# Minibinder substitutions against an archaeal DjlA domain protein

Target sequence: MVTFVQITVKPSHPDAFLSVNRDDYMTVLAIIANADNVLKEEEMSFFESRMARMLINPRLRSQFRDLLRNEYDVEETIKKMDEKTLRLALRDGIFLAAADGEVHPSEVEAIRIVAKYAGVDSDRLKEIWSWVQEGLEWMSSGPSLLEVSLRDKDDD

Starting binder sequence: SDEHRRAELTERFSLTLDIRDEFKDAKDNKEFDEILERRVEQVKRLHKNGRLTEKQFEQLMEMLEEVKKERERENRQ

This is the structural model for those sequences.
Amino acid sequence: MVTFVQITVKPSHPDAFLSVNRDDYMTVLAIIANADNVLKEEEMSFFESRMARMLINPRLRSQFRDLLRNEYDVEETIKKMDEKTLRLALRDGIFLAAADGEVHPSEVEAIRIVAKYAGVDSDRLKEIWSWVQEGLEWMSSGPSLLEVSLRDKDDD
Amino acid sequence: SDEHRRAELTERFSLTLDIRDEFKDAKDNKEFDEILERRVEQVKRLHKNGRLTEKQFEQLMEMLEEVKKERERENRQ
Repeated sequence: MVTFVQITVKPSHPDAFLSVNRDDYMTVLAIIANADNVLKEEEMSFFESRMARMLINPRLRSQFRDLLRNEYDVEETIKKMDEKTLRLALRDGIFLAAADGEVHPSEVEAIRIVAKYAGVDSDRLKEIWSWVQEGLEWMSSGPSLLEVSLRDKDDD
Repeated sequence: SDEHRRAELTERFSLTLDIRDEFKDAKDNKEFDEILERRVEQVKRLHKNGRLTEKQFEQLMEMLEEVKKERERENRQ
């Protein structure tokens, strides 16, 4: 029965390959979130969820939130980052930018620059955008199917 | 209306991306000016036809002005 010990299950979840460079990943999200100089509630909520998913120590989260207030030379900042980090941040940057159902042209330009250095051409970028929109639709259907309100609820 | 918002968002993203790419592919100032004139006219037509809200129109016209200013700075260098 040696086979029980040797069974390996490869991760298939899309978050299984989170970036090893958490600082760069969160910086890219901050660049996109702040591209139009307006931080939306939905964008902040997504940014917070990513810090939690990355297991960022609560003491350090205020430092990561400070990234949202920085001014960036976007291309100079991004060109230093490795391609894997940029590709993961690209996916999640699109989730962030589309979170409230609007996208500003400055956010699109930030996304375009990230895609350039991630090695993602414009046709592939449009495919990733569409894929993210399908994911957002999937996620938004969950509360209705589960009959669960996402609004605050008394827990008395 | 979520289907409408999602389709509208995708159209906005694609339009903006295509405009930026076209300017990046411009070979000289003549081609740049031709692209700028055509894209300004396109954005104005979309707005007149009800395909853009006032906010979306203002954002795209601002982007086109920014692209123009970027080119003018490059030409002085």

The target is an archaeal co-chaperone DjlA N-terminal domain-containing protein, possibly just one domain of it. The site comprises a loop, G101 to H104, and helical residues including P105, V108, E109, I111, R112, S122, L125, K126 and W129. The 77-residue minibinder lays helix 1 along this surface, while helix 3 reaches target E102, H104 and P105. Any residue numbered above 77 belongs to the target.

All structures and changes in binding described here are computational predictions, with no measurement to confirm them. Each round modifies the best design so far, the incumbent, and is compared with it.

## Helix 1 and the contacts around the target loop

Round 1 makes R5->G + L9->Y + L17->G + D21->I, and predicted binding is greatly reduced. In the incumbent, binder L9 rests against the target loop and W129, L17 against R112, L125 and K126, and D21 hydrogen-bonds to S122; R5 has no stable partner. The variant cannot be placed reliably on the target. Disturbing both leucines is a plausible cause, but no substitution is isolated.

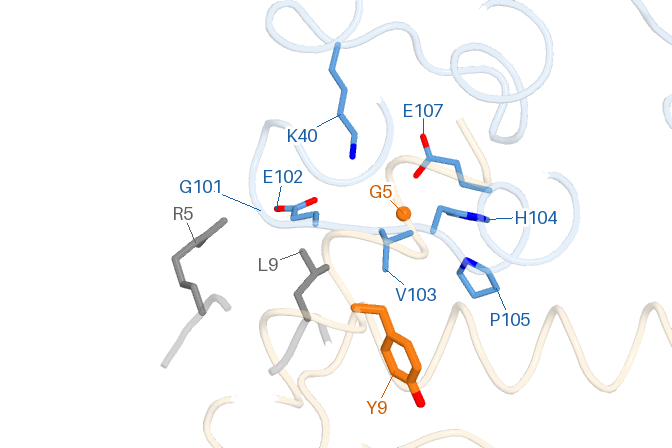
L9->Y and R5->G near target G101 to P105, with the variant overlaid on the earlier pose, old side chains gray, new ones orange and target residues blue. Each close-up shows one of several predicted models, with close polar atoms joined by dashes; the text counts only contacts that most of the models share.

Round 2, Q59->Y, is disfavored by the calculation. On binder helix 3, glutamine lies against target H104 and P105, whereas tyrosine meets V103 and P105. New contacts appear elsewhere, including a salt bridge from binder R12 to E102, but L9 leaves A98 and T16 leaves P105. The bulky ring may shift how the binder sits.

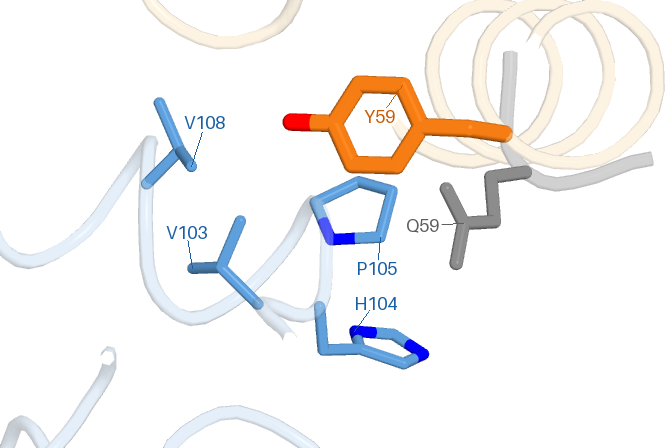
Q59->Y beside target V103, H104 and P105, with the old binder overlaid on the new pose.

Round 3 combines R5->K + L9->S + Q59->Y + L60->Q and is expected to give a weaker binder. Binder S9 offers a hydrogen bond to the target G101 backbone in place of leucine's broad packing. K5 reaches G101, Y59 keeps H104 and P105, and Q60 gives up a marginal touch on P105. Losing the leucine may matter, although Y59 is also disfavored alone.

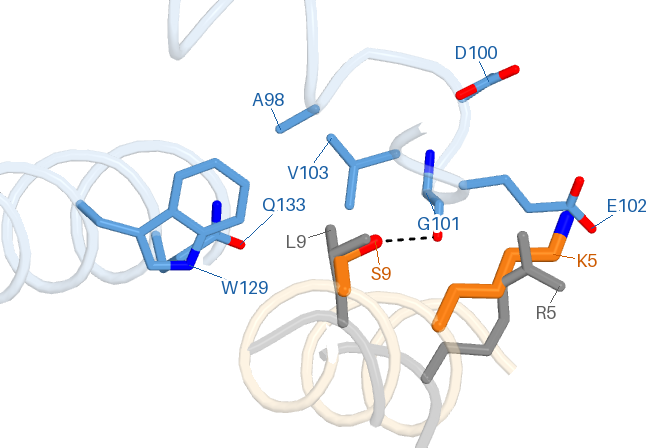
L9->S and R5->K with target A98, G101, E102, V103 and W129.

## The hydrophobic patch beside target W129

With F13->V in round 4, predicted binding is reduced. Binder F13 extends from helix 1 across target V108, I111, L125 and W129. Valine retains V108 and W129 but appears too short for the rest of this nonpolar patch, and binder L9 also loses A98 and W129.

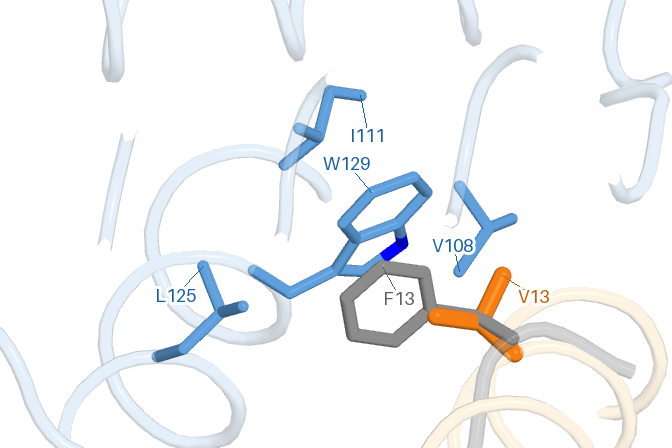
F13->V among target V108, I111, L125 and W129.

Round 5 tries F13->I, which the calculation strongly disfavors. Isoleucine touches only target V103 and W129, while binder L9 and T10 both lose hold of W129. Hydrophobicity alone seems insufficient: a side chain branched near the backbone probably cannot reproduce the reach and flat face of the ring.

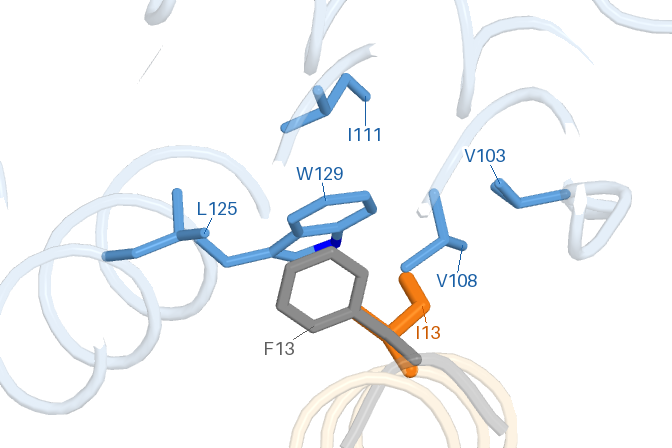
F13->I with target V103, V108, I111, L125 and W129.

## The edge along target H104, E109 and R112

Round 6, Q59->S, leaves predicted binding about unchanged. Serine keeps target P105 but not H104, and the salt bridge from binder K55 to E102 disappears. Neither lost contact seems essential. The starting design remains the incumbent.

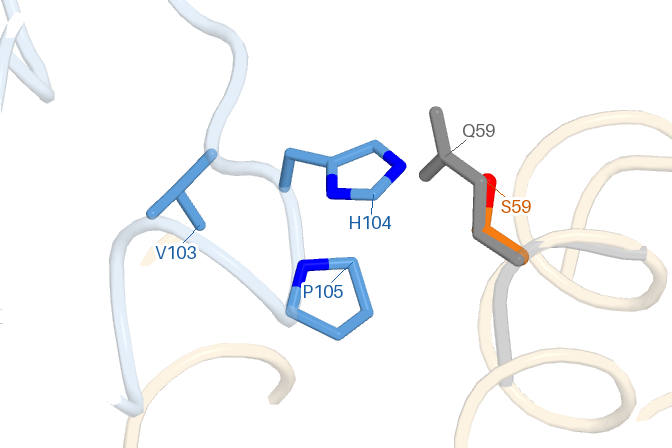
Q59->S next to target V103, H104 and P105.

Round 7 introduces R20->Q, and predicted binding is improved. On binder helix 1, arginine forms a salt bridge with target E109. Glutamine instead hydrogen-bonds to the P105 backbone and to E109 while lying against V108 and E109, and binder L17 gains V108. A closely fitted neutral amide may be worth more here than a flexible charge pair. Q20 is carried forward.

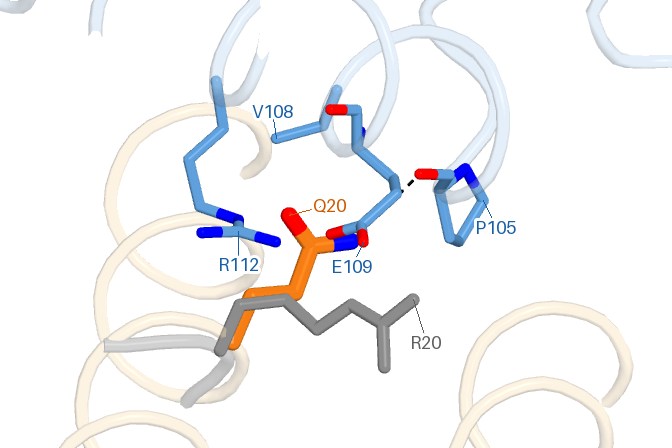
R20->Q with target P105, V108, E109 and R112.

In round 8, K24->A is favored by the calculation. Binder K24, further along helix 1, presses against target R112, bringing two positive charges together. Alanine only grazes R112, so relief of repulsion is the likely gain, even though binder L17 loses V108 again. A24 joins Q20 in the incumbent.

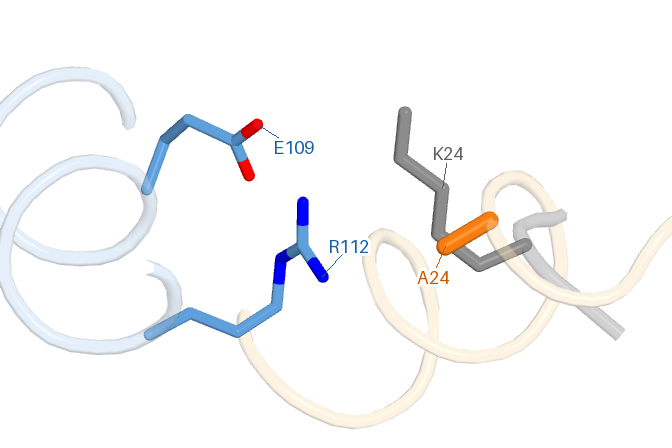
K24->A near target E109 and R112.

Round 9 makes Q59->E, with essentially no change in predicted binding. Glutamate has much the same shape as glutamine and meets the same target residues, H104 and P105. The added charge appears to matter little, and the incumbent stays.

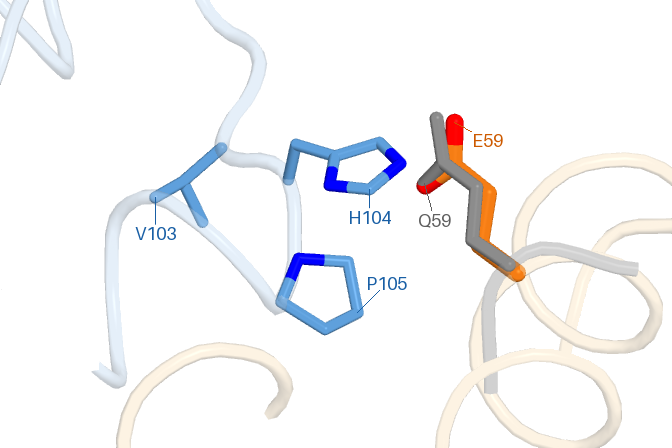
Q59->E beside target V103, H104 and P105.

## The helix 1 face and positions around it

Round 10, T10->I, is expected to yield a weaker binder. Binder T10 both touches target W129 and hydrogen-bonds to it. Isoleucine spreads onto S130 and Q133 but has no hydroxyl for that bond, and binder L9 loses E102 and V103. The wider contact apparently fails to compensate, even with a new salt bridge from binder R6 to E137.

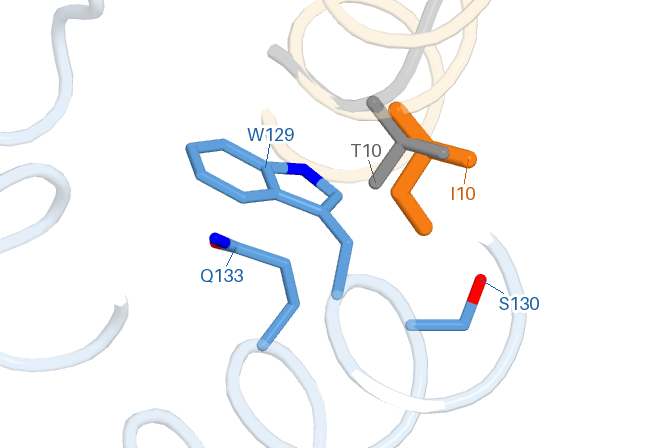
T10->I with target W129, S130 and Q133.

For Q20->M in round 11, predicted binding is reduced. Methionine lies against target P105, V108 and E109 but makes none of glutamine's hydrogen bonds. This suggests that the polar end of binder Q20 contributes something that filling the space does not.

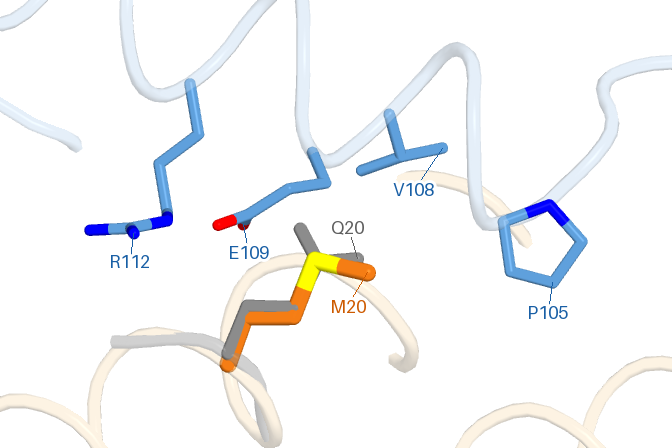
Q20->M among target P105, V108, E109 and R112.

Round 12 tests D33->A, and the calculation shows no clear preference. The position lies on binder helix 2, where neither side chain makes a lasting contact with the target. The substitution is not kept.

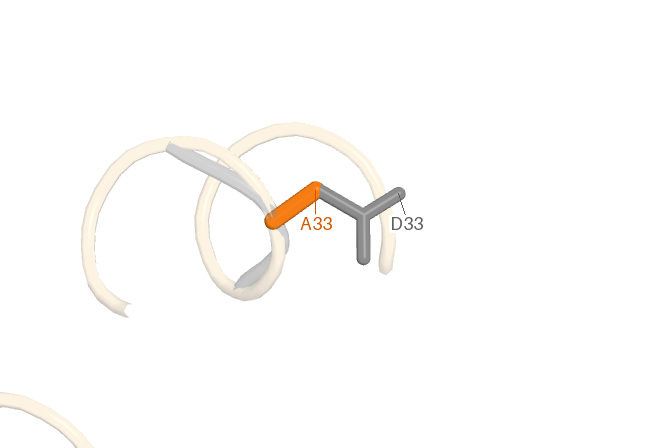
D33->A, with no target residue near enough to be drawn.

In round 13, L17->Q sharply reduces predicted binding. Binder L17 sits against target R112, L125 and K126. Glutamine keeps the two charged neighbors and hydrogen-bonds to the S122 backbone, but loses L125. Placing an amide beside the hydrophobic patch probably costs more than is recovered by that bond and a new salt bridge from binder D21 to R112.

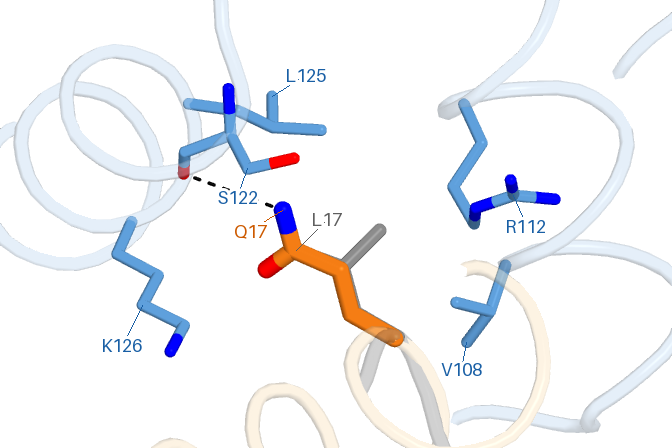
L17->Q with target R112, S122, L125 and K126.

Round 14, Q20->N, is disfavored by the calculation. Asparagine carries the same amide on a chain one carbon shorter. It still touches and hydrogen-bonds to target E109, but misses V108 and the P105 backbone. Length therefore seems to matter alongside polarity.

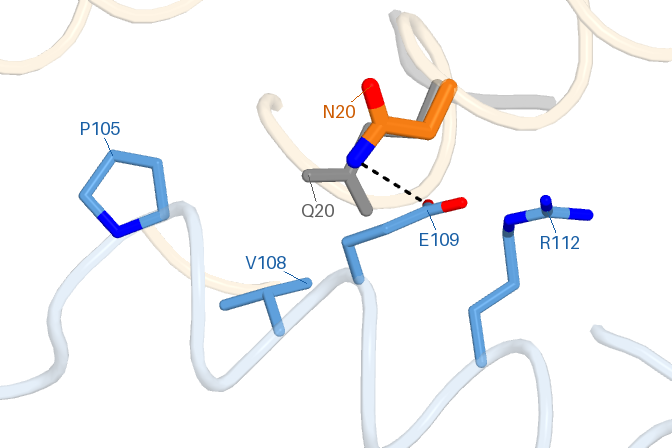
Q20->N near target P105, V108, E109 and R112.

Round 15 applies F13->I to the incumbent carrying Q20 and A24, and the result is expected to be a much weaker binder. As in round 5, isoleucine trades target V108, I111 and L125 for V103, and binder L9 loses W129. The gains further along the helix do not appear to make the ring dispensable.

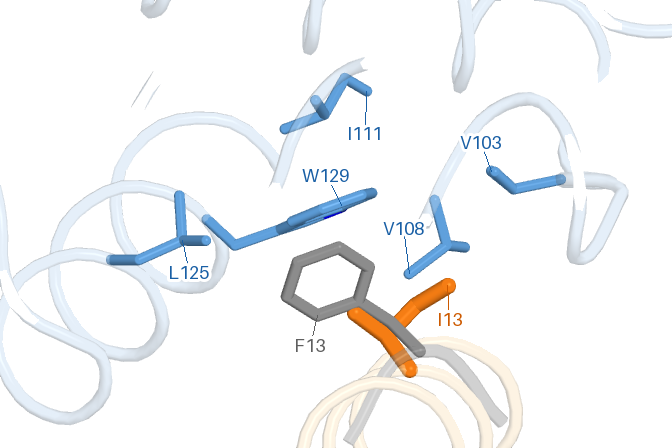
F13->I amid target V103, V108, I111, L125 and W129.

Round 16 brings R6->Y + L9->I + T16->R + Q20->Y, and predicted binding is greatly reduced. Binder Y6 and R16 keep their predecessors' contacts and add hydrogen bonds to the target backbone at L136 and V103, respectively. I9, however, retains only G101 and W129, and Y20 keeps the bond to P105 but not the one to E109. Thinner packing at position 9 may contribute, though the effects cannot be separated.

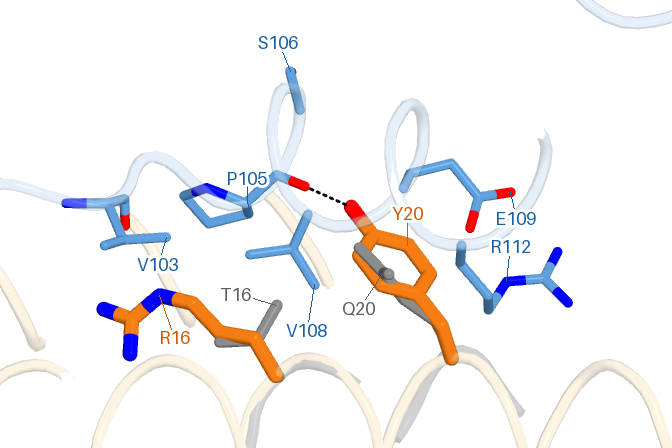
Q20->Y and T16->R with target V103, P105, V108 and E109.

Round 17 makes A7->L + S14->N + K27->P + Q59->E, a combination favored by the calculation. Binder N14 settles against target K126, which serine only brushes. Binder loop positions 7 and 27 have no stable target partner before or after, and E59, neutral alone in round 9, keeps H104 and P105. Elsewhere, binder E3 is no longer close to the like-charged E137, while R6 loses L136 and E137. The contacts single out no cause, and all four substitutions are carried forward.

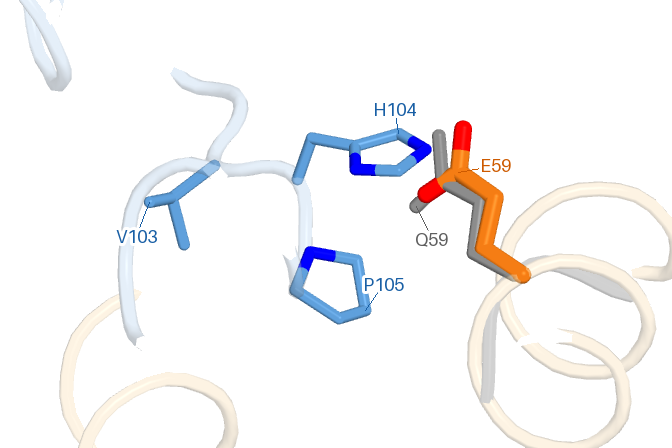
Q59->E alongside target V103, H104 and P105.

Round 18, F13->R, is strongly disfavored by the calculation. Arginine touches target W129 and hydrogen-bonds to S130, but gives up V108, I111 and L125. Binder L9 loses V103 and W129, and T10 loses its hydrogen bond. A charged tip is probably a poor match for the nonpolar surface that phenylalanine covers.

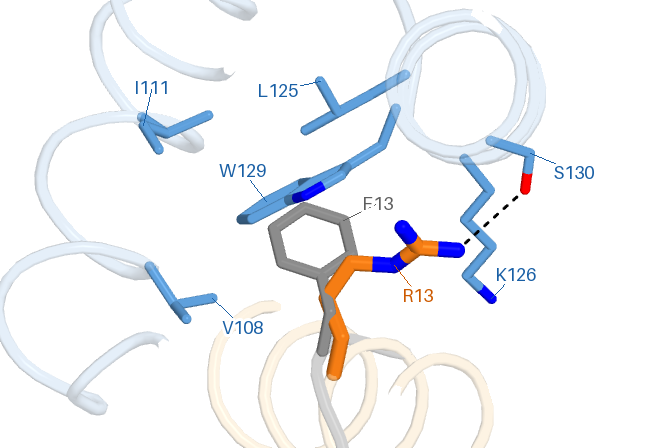
F13->R with target V108, I111, L125, W129 and S130.

## The whole interface

The best design overall comes from round 17: SDEHRRLELTERFNLTLDIQDEFADAPDNKEFDEILERRVEQVKRLHKNGRLTEKQFEELMEMLEEVKKERERENRQ

It carries A7->L + S14->N + R20->Q + K24->A + K27->P + Q59->E. Its interface is modelled with confidence, and it is expected to be a much stronger binder than the starting design.

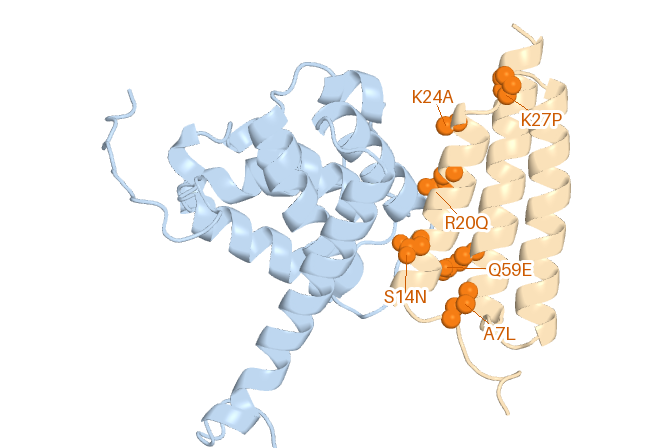
The final complex, with the target pale blue, the binder pale orange and side chains that differ from the start as orange spheres.

The predictions favor a helix with a hydrophobic stripe: binder L9 against the target loop and W129, F13 across V108, I111, L125 and W129, and L17 against L125. The evidence is firmest for F13, where valine, isoleucine and arginine all reduce predicted binding, and next for a nonpolar residue at position 17. Support for L9 comes only from combined substitutions.

Around that stripe, the calculation prefers polar side chains of fitting length. Binder T10 hydrogen-bonds to target W129, and Q20 spans the P105 backbone and E109, faring better than arginine, methionine or asparagine. The model also pairs binder R12 with E102, N14 and D18 with K126, and D21 with S122, although none of these is tested alone. Facing target R112, a small neutral residue at binder position 24 is favored over lysine. On helix 3, binder M63 rests on P105, and position 59 accepts glutamine, serine or glutamate, while tyrosine is disfavored.

The predictions argue against shrinking or polarizing the hydrophobic stripe, placing positive charge beside target R112, and exchanging well-placed hydrogen bonds for extra nonpolar contact.